The starting design is a 69-residue helical minibinder directed at the small ribosomal subunit protein bS6 from the Microgenomates group. It has no reliably defined placement on the target. All structures and binding outcomes here come from prediction, and none has been measured.

Target sequence: MINTFPFVMIITMRSYELTLILNAGLDKSSQEKVLTKIKKIIDDSGGKMGKVEEWGKRQLSYPIKKQKEGVYLLLTLELEGKEAKKIEEKLKLEESVLRHLLIRKE

Starting binder sequence: MSEREERRRLAVGYIIAALLGDKDYAKYLLENEEVFLKILKEEAKDGVYDSALEMFLEVIKDIKEAAKQ

Each variant is compared with the reference, meaning the best design so far. Mutations always refer to the binder.

## D50→N + A52→V

D50 is in the loop before the third helix, and A52 is in that helix. Neither has dependable contacts. Removing a charge and adding a branched side chain is predicted to be deleterious. The binder is still unplaced, so contacts offer no explanation.

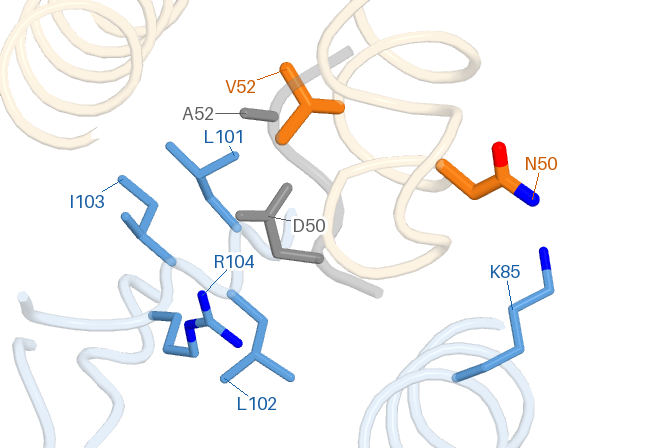
D50→N + A52→V near target K85 and L101 to R104, with old side chains in gray, new ones in orange and target residues in blue. Only one of the repeated predictions is pictured each time, with dashes for its possible hydrogen bonds; a bond that most other predictions lack is treated as absent in the text.

## M1→Q + Y49→R

The N-terminal methionine and a loop tyrosine, both without known partners, give way to more polar residues. The pair is predicted to be neutral, and the pose stays uncertain.

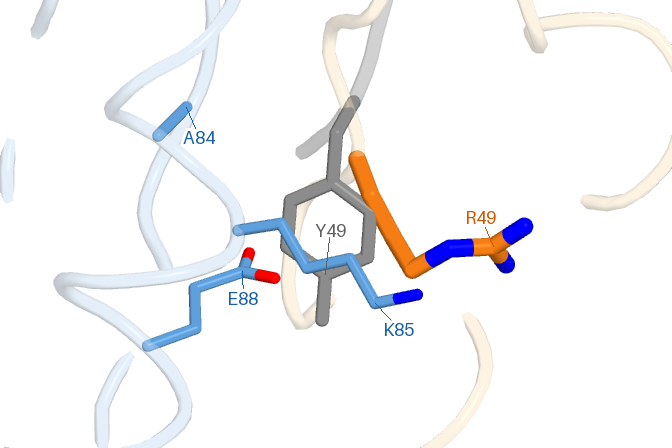
Y49→R with target A84, K85 and E88.

## D50→Q + A66→M

Loop residue D50 becomes a longer, neutral amide, and A66 in the third helix gains a flexible hydrophobic side chain. Neither has an established contact to lose. This variant ranks lower, again without a clear docking position.

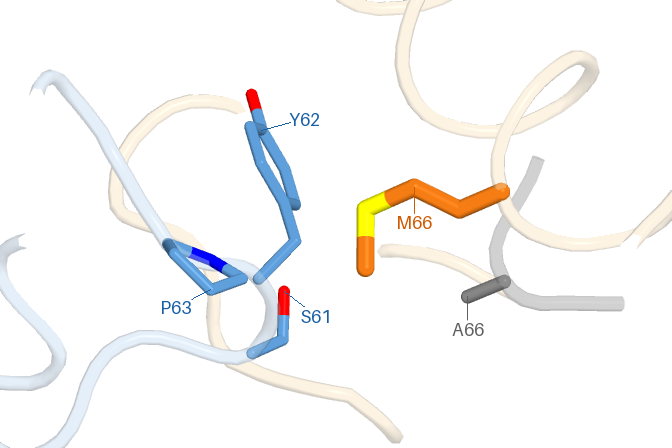
A66→M beside target S61, Y62 and P63.

## R9→V + Y49→I

Branched hydrophobic residues replace R9 in the first helix and Y49 in the loop, whose partners are still undefined. The calculation disfavors the pair. No definite pose emerges to show why.

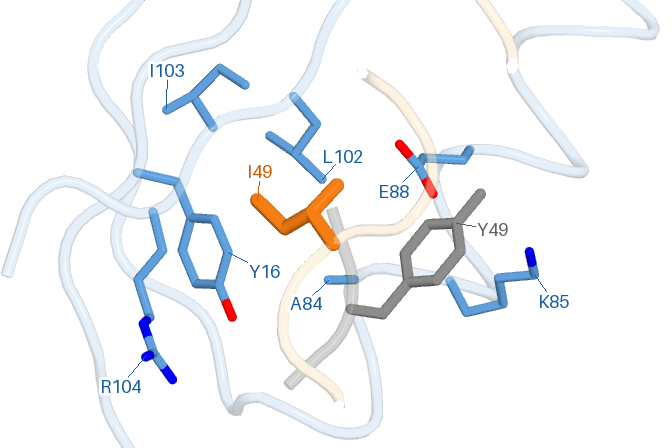
Y49→I with target Y16, A84, K85, E88 and L102 to R104.

## A18→M + E54→M

Methionine goes into the first and third helices, at positions with no assignable contacts. The combination is predicted to weaken binding, and the added hydrophobic surface does not settle the binder anywhere.

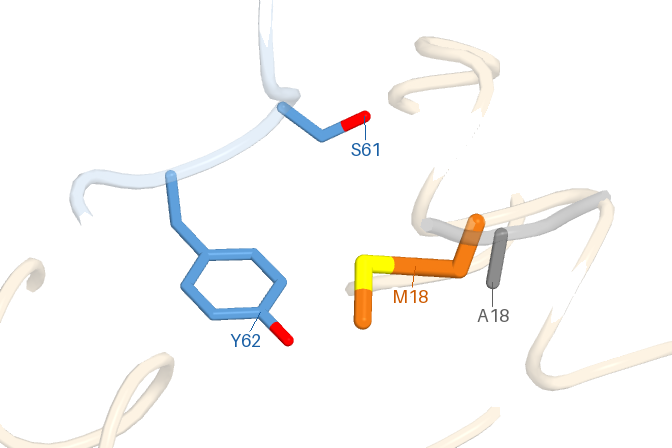
A18→M next to target S61 and Y62.

## R9→M + Y49→D

R9 and Y49, still without defined partners, now change so that the binder becomes more negative. The ranking is essentially unchanged. With the placement unresolved, this says little about what either position prefers.

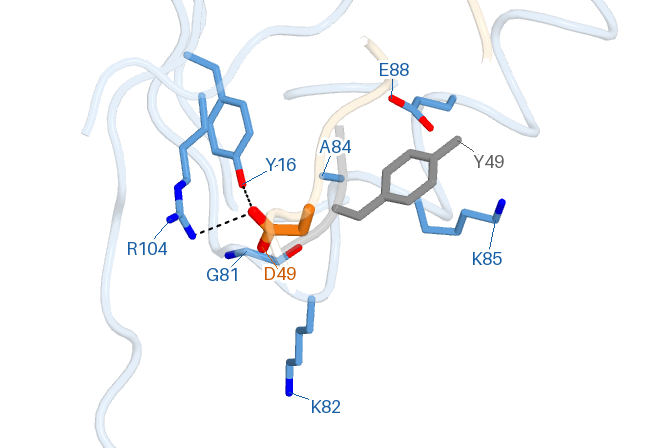
Y49→D with target residues including Y16, K82, K85, E88 and R104.

## S51→F + E54→Y

Two aromatics replace polar residues around the start of the third helix, neither of which has a reliable contact. The result is predicted to be deleterious, and the pose is too uncertain to suggest a cause.

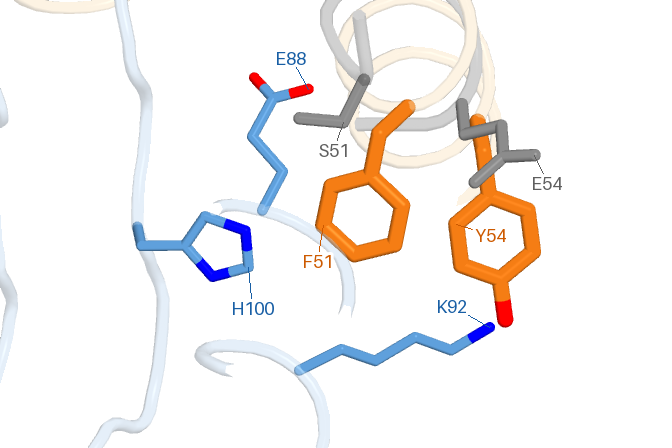
S51→F + E54→Y near target E88, K92 and H100, with the old binder overlaid on the new pose.

## L20→F + S51→N

L20 ends the first helix, far along the chain from loop residue S51, and neither has known partners. The modelled interface improves, the binder takes a defined position, and this variant becomes the reference.

F20 lies against target R58 and Y72. N51 rests on target E88 and L101 and hydrogen-bonds to the H100 side chain and the backbones of H100 and L102. Its own main chain also pairs with that of L102.

An aromatic ring suits the flat faces of arginine and tyrosine, while an amide can both donate and accept hydrogen bonds along a strand. These two separate anchors plausibly fix the orientation, though their contributions cannot be told apart.

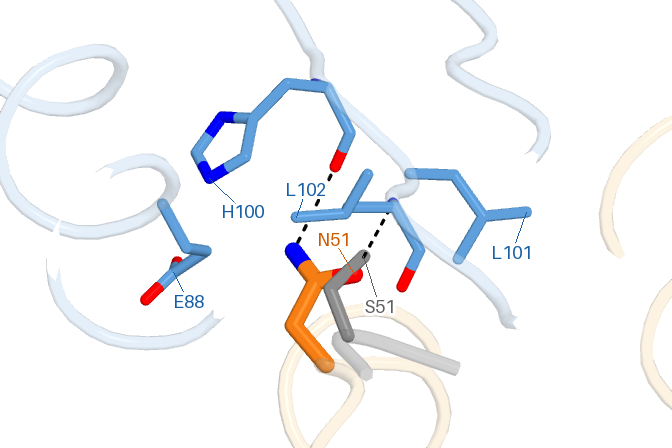
S51→N with target E88, H100, L101 and L102.

## L19→I + G47→E

L19, in the first helix, touches target I21 and Y62, and its backbone hydrogen-bonds to target Y72. Loop residue G47 has no persistent contact. The pair is predicted to strengthen binding, and both mutations are kept.

I19 still meets target I21, but in place of the other contacts its backbone now hydrogen-bonds to target S61, including to that residue's main chain. The different branching may seat the helix end better against this target loop. E47 finds no lasting partner, though an indirect contribution is possible.

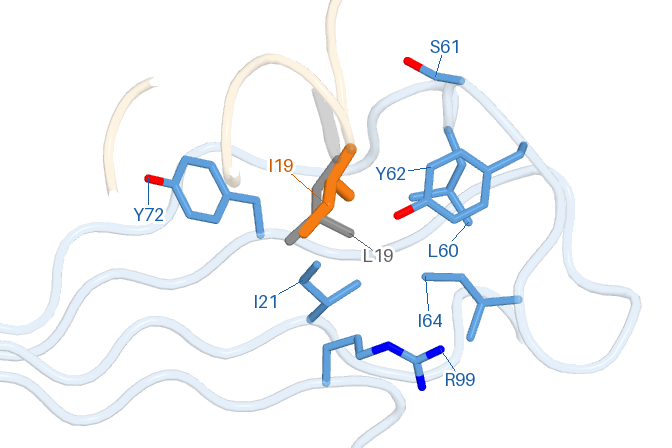
L19→I among target residues including I21, S61, Y62 and Y72.

## R8→K + V12→R

Both positions are in the first helix, where R8 makes no consistent contact and V12 leans on target I103. The modelled interface deteriorates.

R12 keeps the I103 contact and hydrogen-bonds to the backbone of target R104, but both it and K8 bring positive charge close to that arginine. Elsewhere, binder Y49 and N51 gain contacts with target Y16 and L102, respectively, while I19 loses a hydrogen bond to target S61. Repulsion and that lost bond may outweigh the gains.

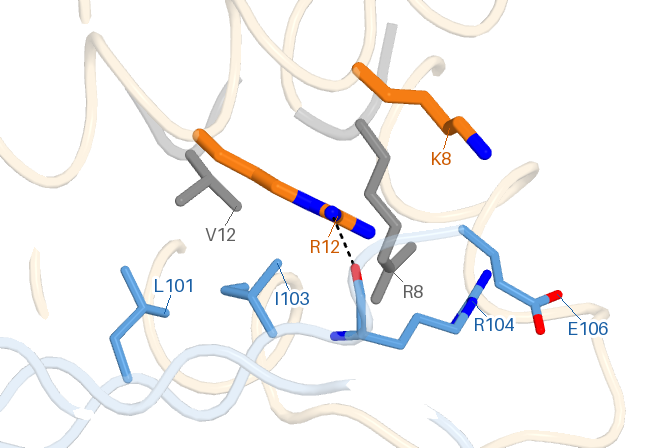
R8→K + V12→R with target L101, I103, R104 and E106.

## F20→T + N51→I

In the reference, F20 nestles among target I21, R58, L60 and Y72, and N51 hydrogen-bonds to target H100 and L102. This variant ranks far lower, and the binder loses its defined placement.

Threonine is much smaller than the ring, and isoleucine has no side-chain hydrogen-bonding groups. Both proposed anchors are probably compromised at once.

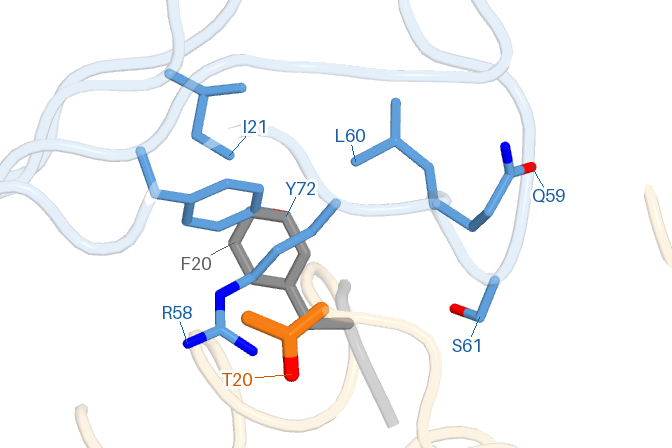
F20→T with target I21, R58 to S61 and Y72.

## I16→W + M55→L

I16 in the first helix touches target L101, while M55 in the third lies on target R99, H100 and L101. The change is predicted to be beneficial, giving a new reference.

W16 extends across target T19 and I21 as well as L101. L55 retains R99 and L101 but lets go of H100. The broad indole probably covers more of this largely nonpolar strand surface, although the less flexible leucine could also help.

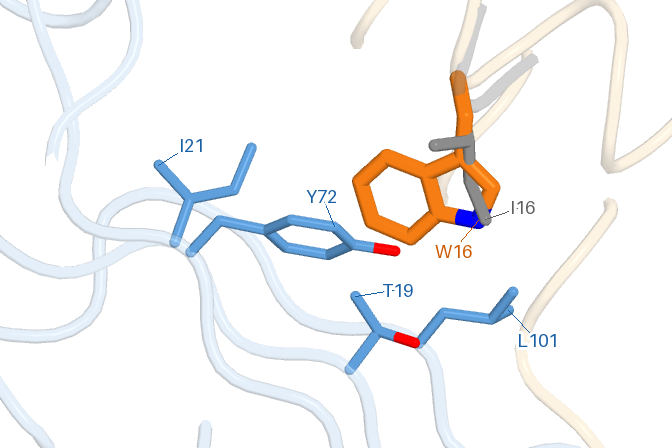
I16→W with target T19, I21, Y72 and L101.

## F20→I + N51→S

F20 again starts from its contacts with target I21, R58, L60 and Y72, and N51 from its hydrogen bonds to target H100 and L102. The calculation strongly disfavors the replacements.

I20 reaches only Y72. S51 keeps the bonds to the L102 backbone and adds one to target E88, but loses H100. Binder V12 also comes off target L101. Being hydrophobic at 20 and polar at 51 seems insufficient, perhaps because both replacements lack the reach of the reference residues.

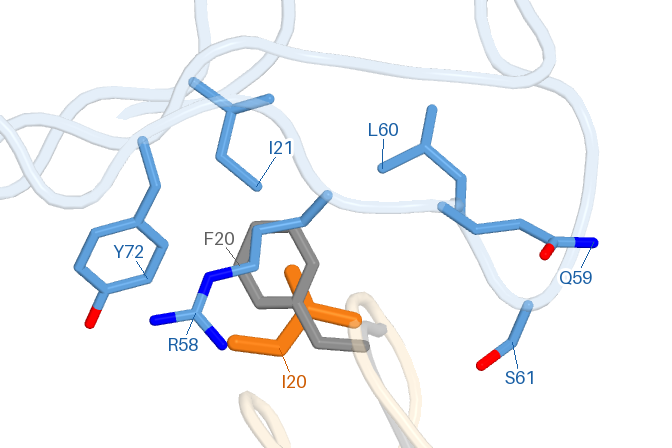
F20→I with target I21, R58 to S61 and Y72.

## D22→G + A26→M

D22, in the loop after the first helix, only grazes target S61, and A26 in the second helix has no regular partner. The variant ranks higher and takes over as the reference.

The G22 backbone hydrogen-bonds to target S61, and M26 lies against target S61 and Y62, while binder I63 loses its contact with Y62. Glycine may let the turn fit more closely, and methionine can span a gap that alanine cannot. Either or both could account for the gain.

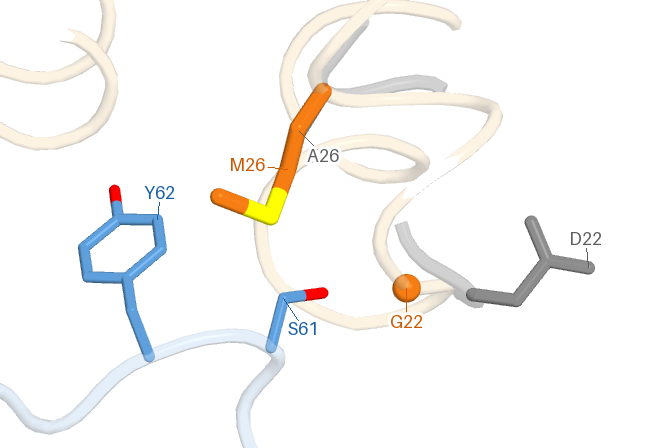
D22→G + A26→M with target S61 and Y62.

## F20→E + Y49→R

F20 occupies its patch between target I21, R58, L60 and Y72. Y49 lies along target helix residues A84, K85 and E88, hydrogen-bonding to the last. Putting charges at both positions is predicted to weaken binding sharply.

E20 forms a salt bridge with R58 but gives up the ring's packing. R49 leaves the helix and merely brushes target Y16, L102 and R104, and binder V48 loses its hold on R104. An exposed salt bridge is probably poor compensation for two aromatic surfaces. The earlier neutral result with Y49→R came from an unplaced binder, so it does not show that the mutation is harmless here.

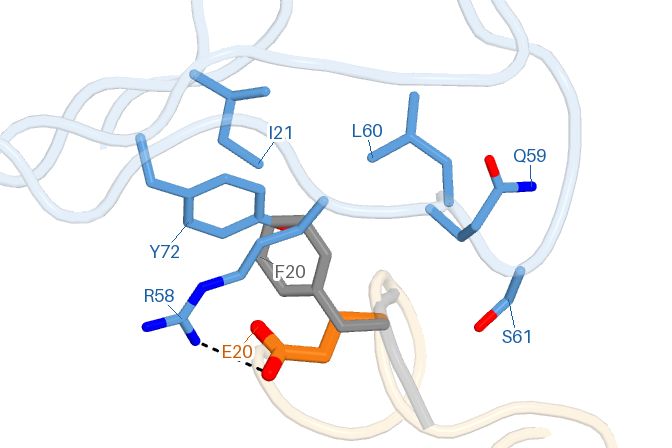
F20→E with target I21, R58 to S61 and Y72.

## E5→I + E54→M

E5 in the first helix forms a salt bridge with target R104. E54 in the third forms one with target K92, while sitting near the like-charged target E88. The modelled interface deteriorates severely.

Neither hydrophobic replacement maintains contact with the target. Losing the salt bridges likely costs more than is gained by easing the repulsion from E88.

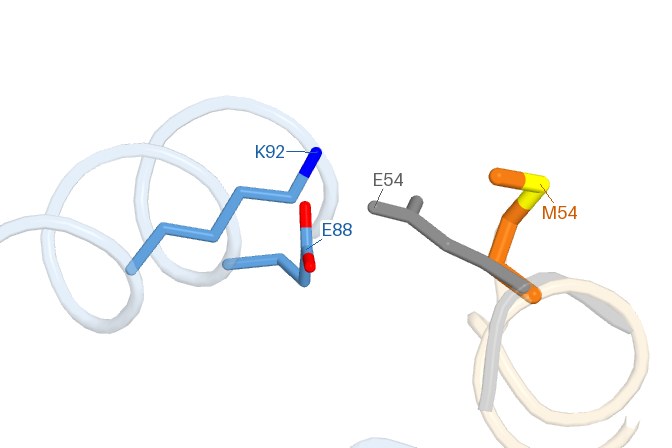
E54→M with target E88 and K92.

## R8→K + V48→G

R8 has only a glancing contact with target I103, and loop residue V48 rests against target R104. The pair is predicted to be strongly deleterious.

K8 has no stable partner, and G48 just skims target Y16 and L102 to R104, although the binder's F20 backbone gains a hydrogen bond to target S61. Glycine removes packing and may loosen the loop that carries Y49 and N51. R8→K could share the blame, since it is never tested alone.

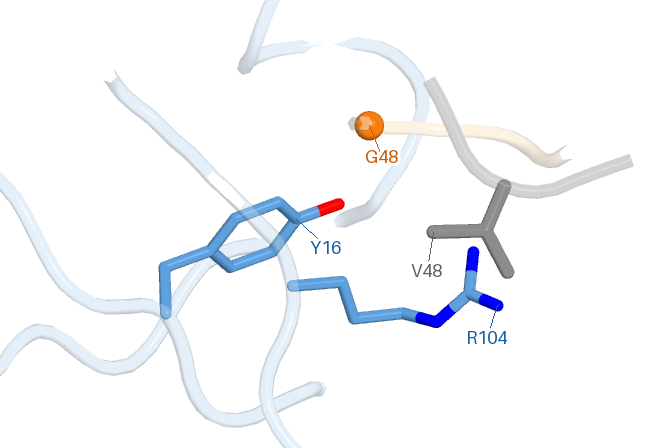
V48→G with target Y16 and R104, with the old binder overlaid on the new pose.

## The final design and what the target wants

The best design is the reference reached with D22→G + A26→M, which also carries L20→F + S51→N, L19→I + G47→E and I16→W + M55→L. It ranks far higher than the start and has a confidently predicted interface.

Final binder sequence: MSEREERRRLAVGYIWAAIFGGKDYMKYLLENEEVFLKILKEEAKDEVYDNALELFLEVIKDIKEAAKQ

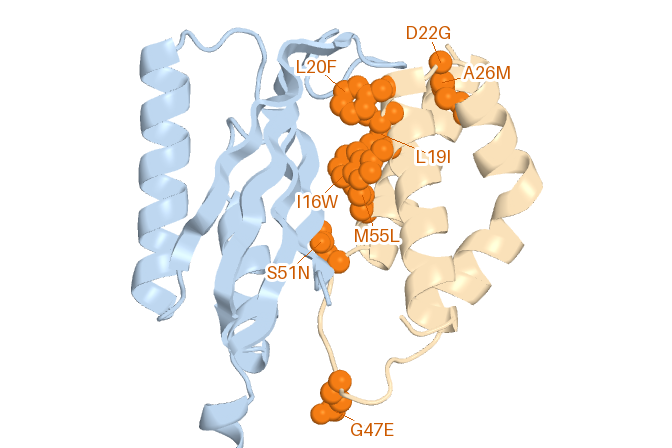
The final complex, with the target in pale blue, the binder in pale orange and side chains that differ from the start as orange spheres.

Since the mutations come in pairs, individual roles remain inferences. The predictions favor an aromatic at binder position 20, against target I21, R58, L60 and Y72, together with asparagine at 51, hydrogen-bonding to target H100 and L102. Between these anchors they favor hydrophobic cover of the strands, with binder W16 over target T19, I21 and L101, and binder V12 and L55 also on L101.

At the target's S61–Y62 loop, the favored arrangement has backbone hydrogen bonds from binder I19 and G22, plus a long nonpolar side chain at 26. On the other side, it retains binder V48 against target R104 and binder Y49 against the target helix.

Around the rim, the target's basic residues are met by acidic ones. Binder E5 and D46 pair with target R104, binder E54 with target K92, and binder E58 and D62 with target R99.

The calculation disfavors variants that bring positive charge near target R104, swap the glutamates at 5 and 54 for hydrophobic residues, put glycine at 48, or replace the ring at 20 along with N51 or Y49.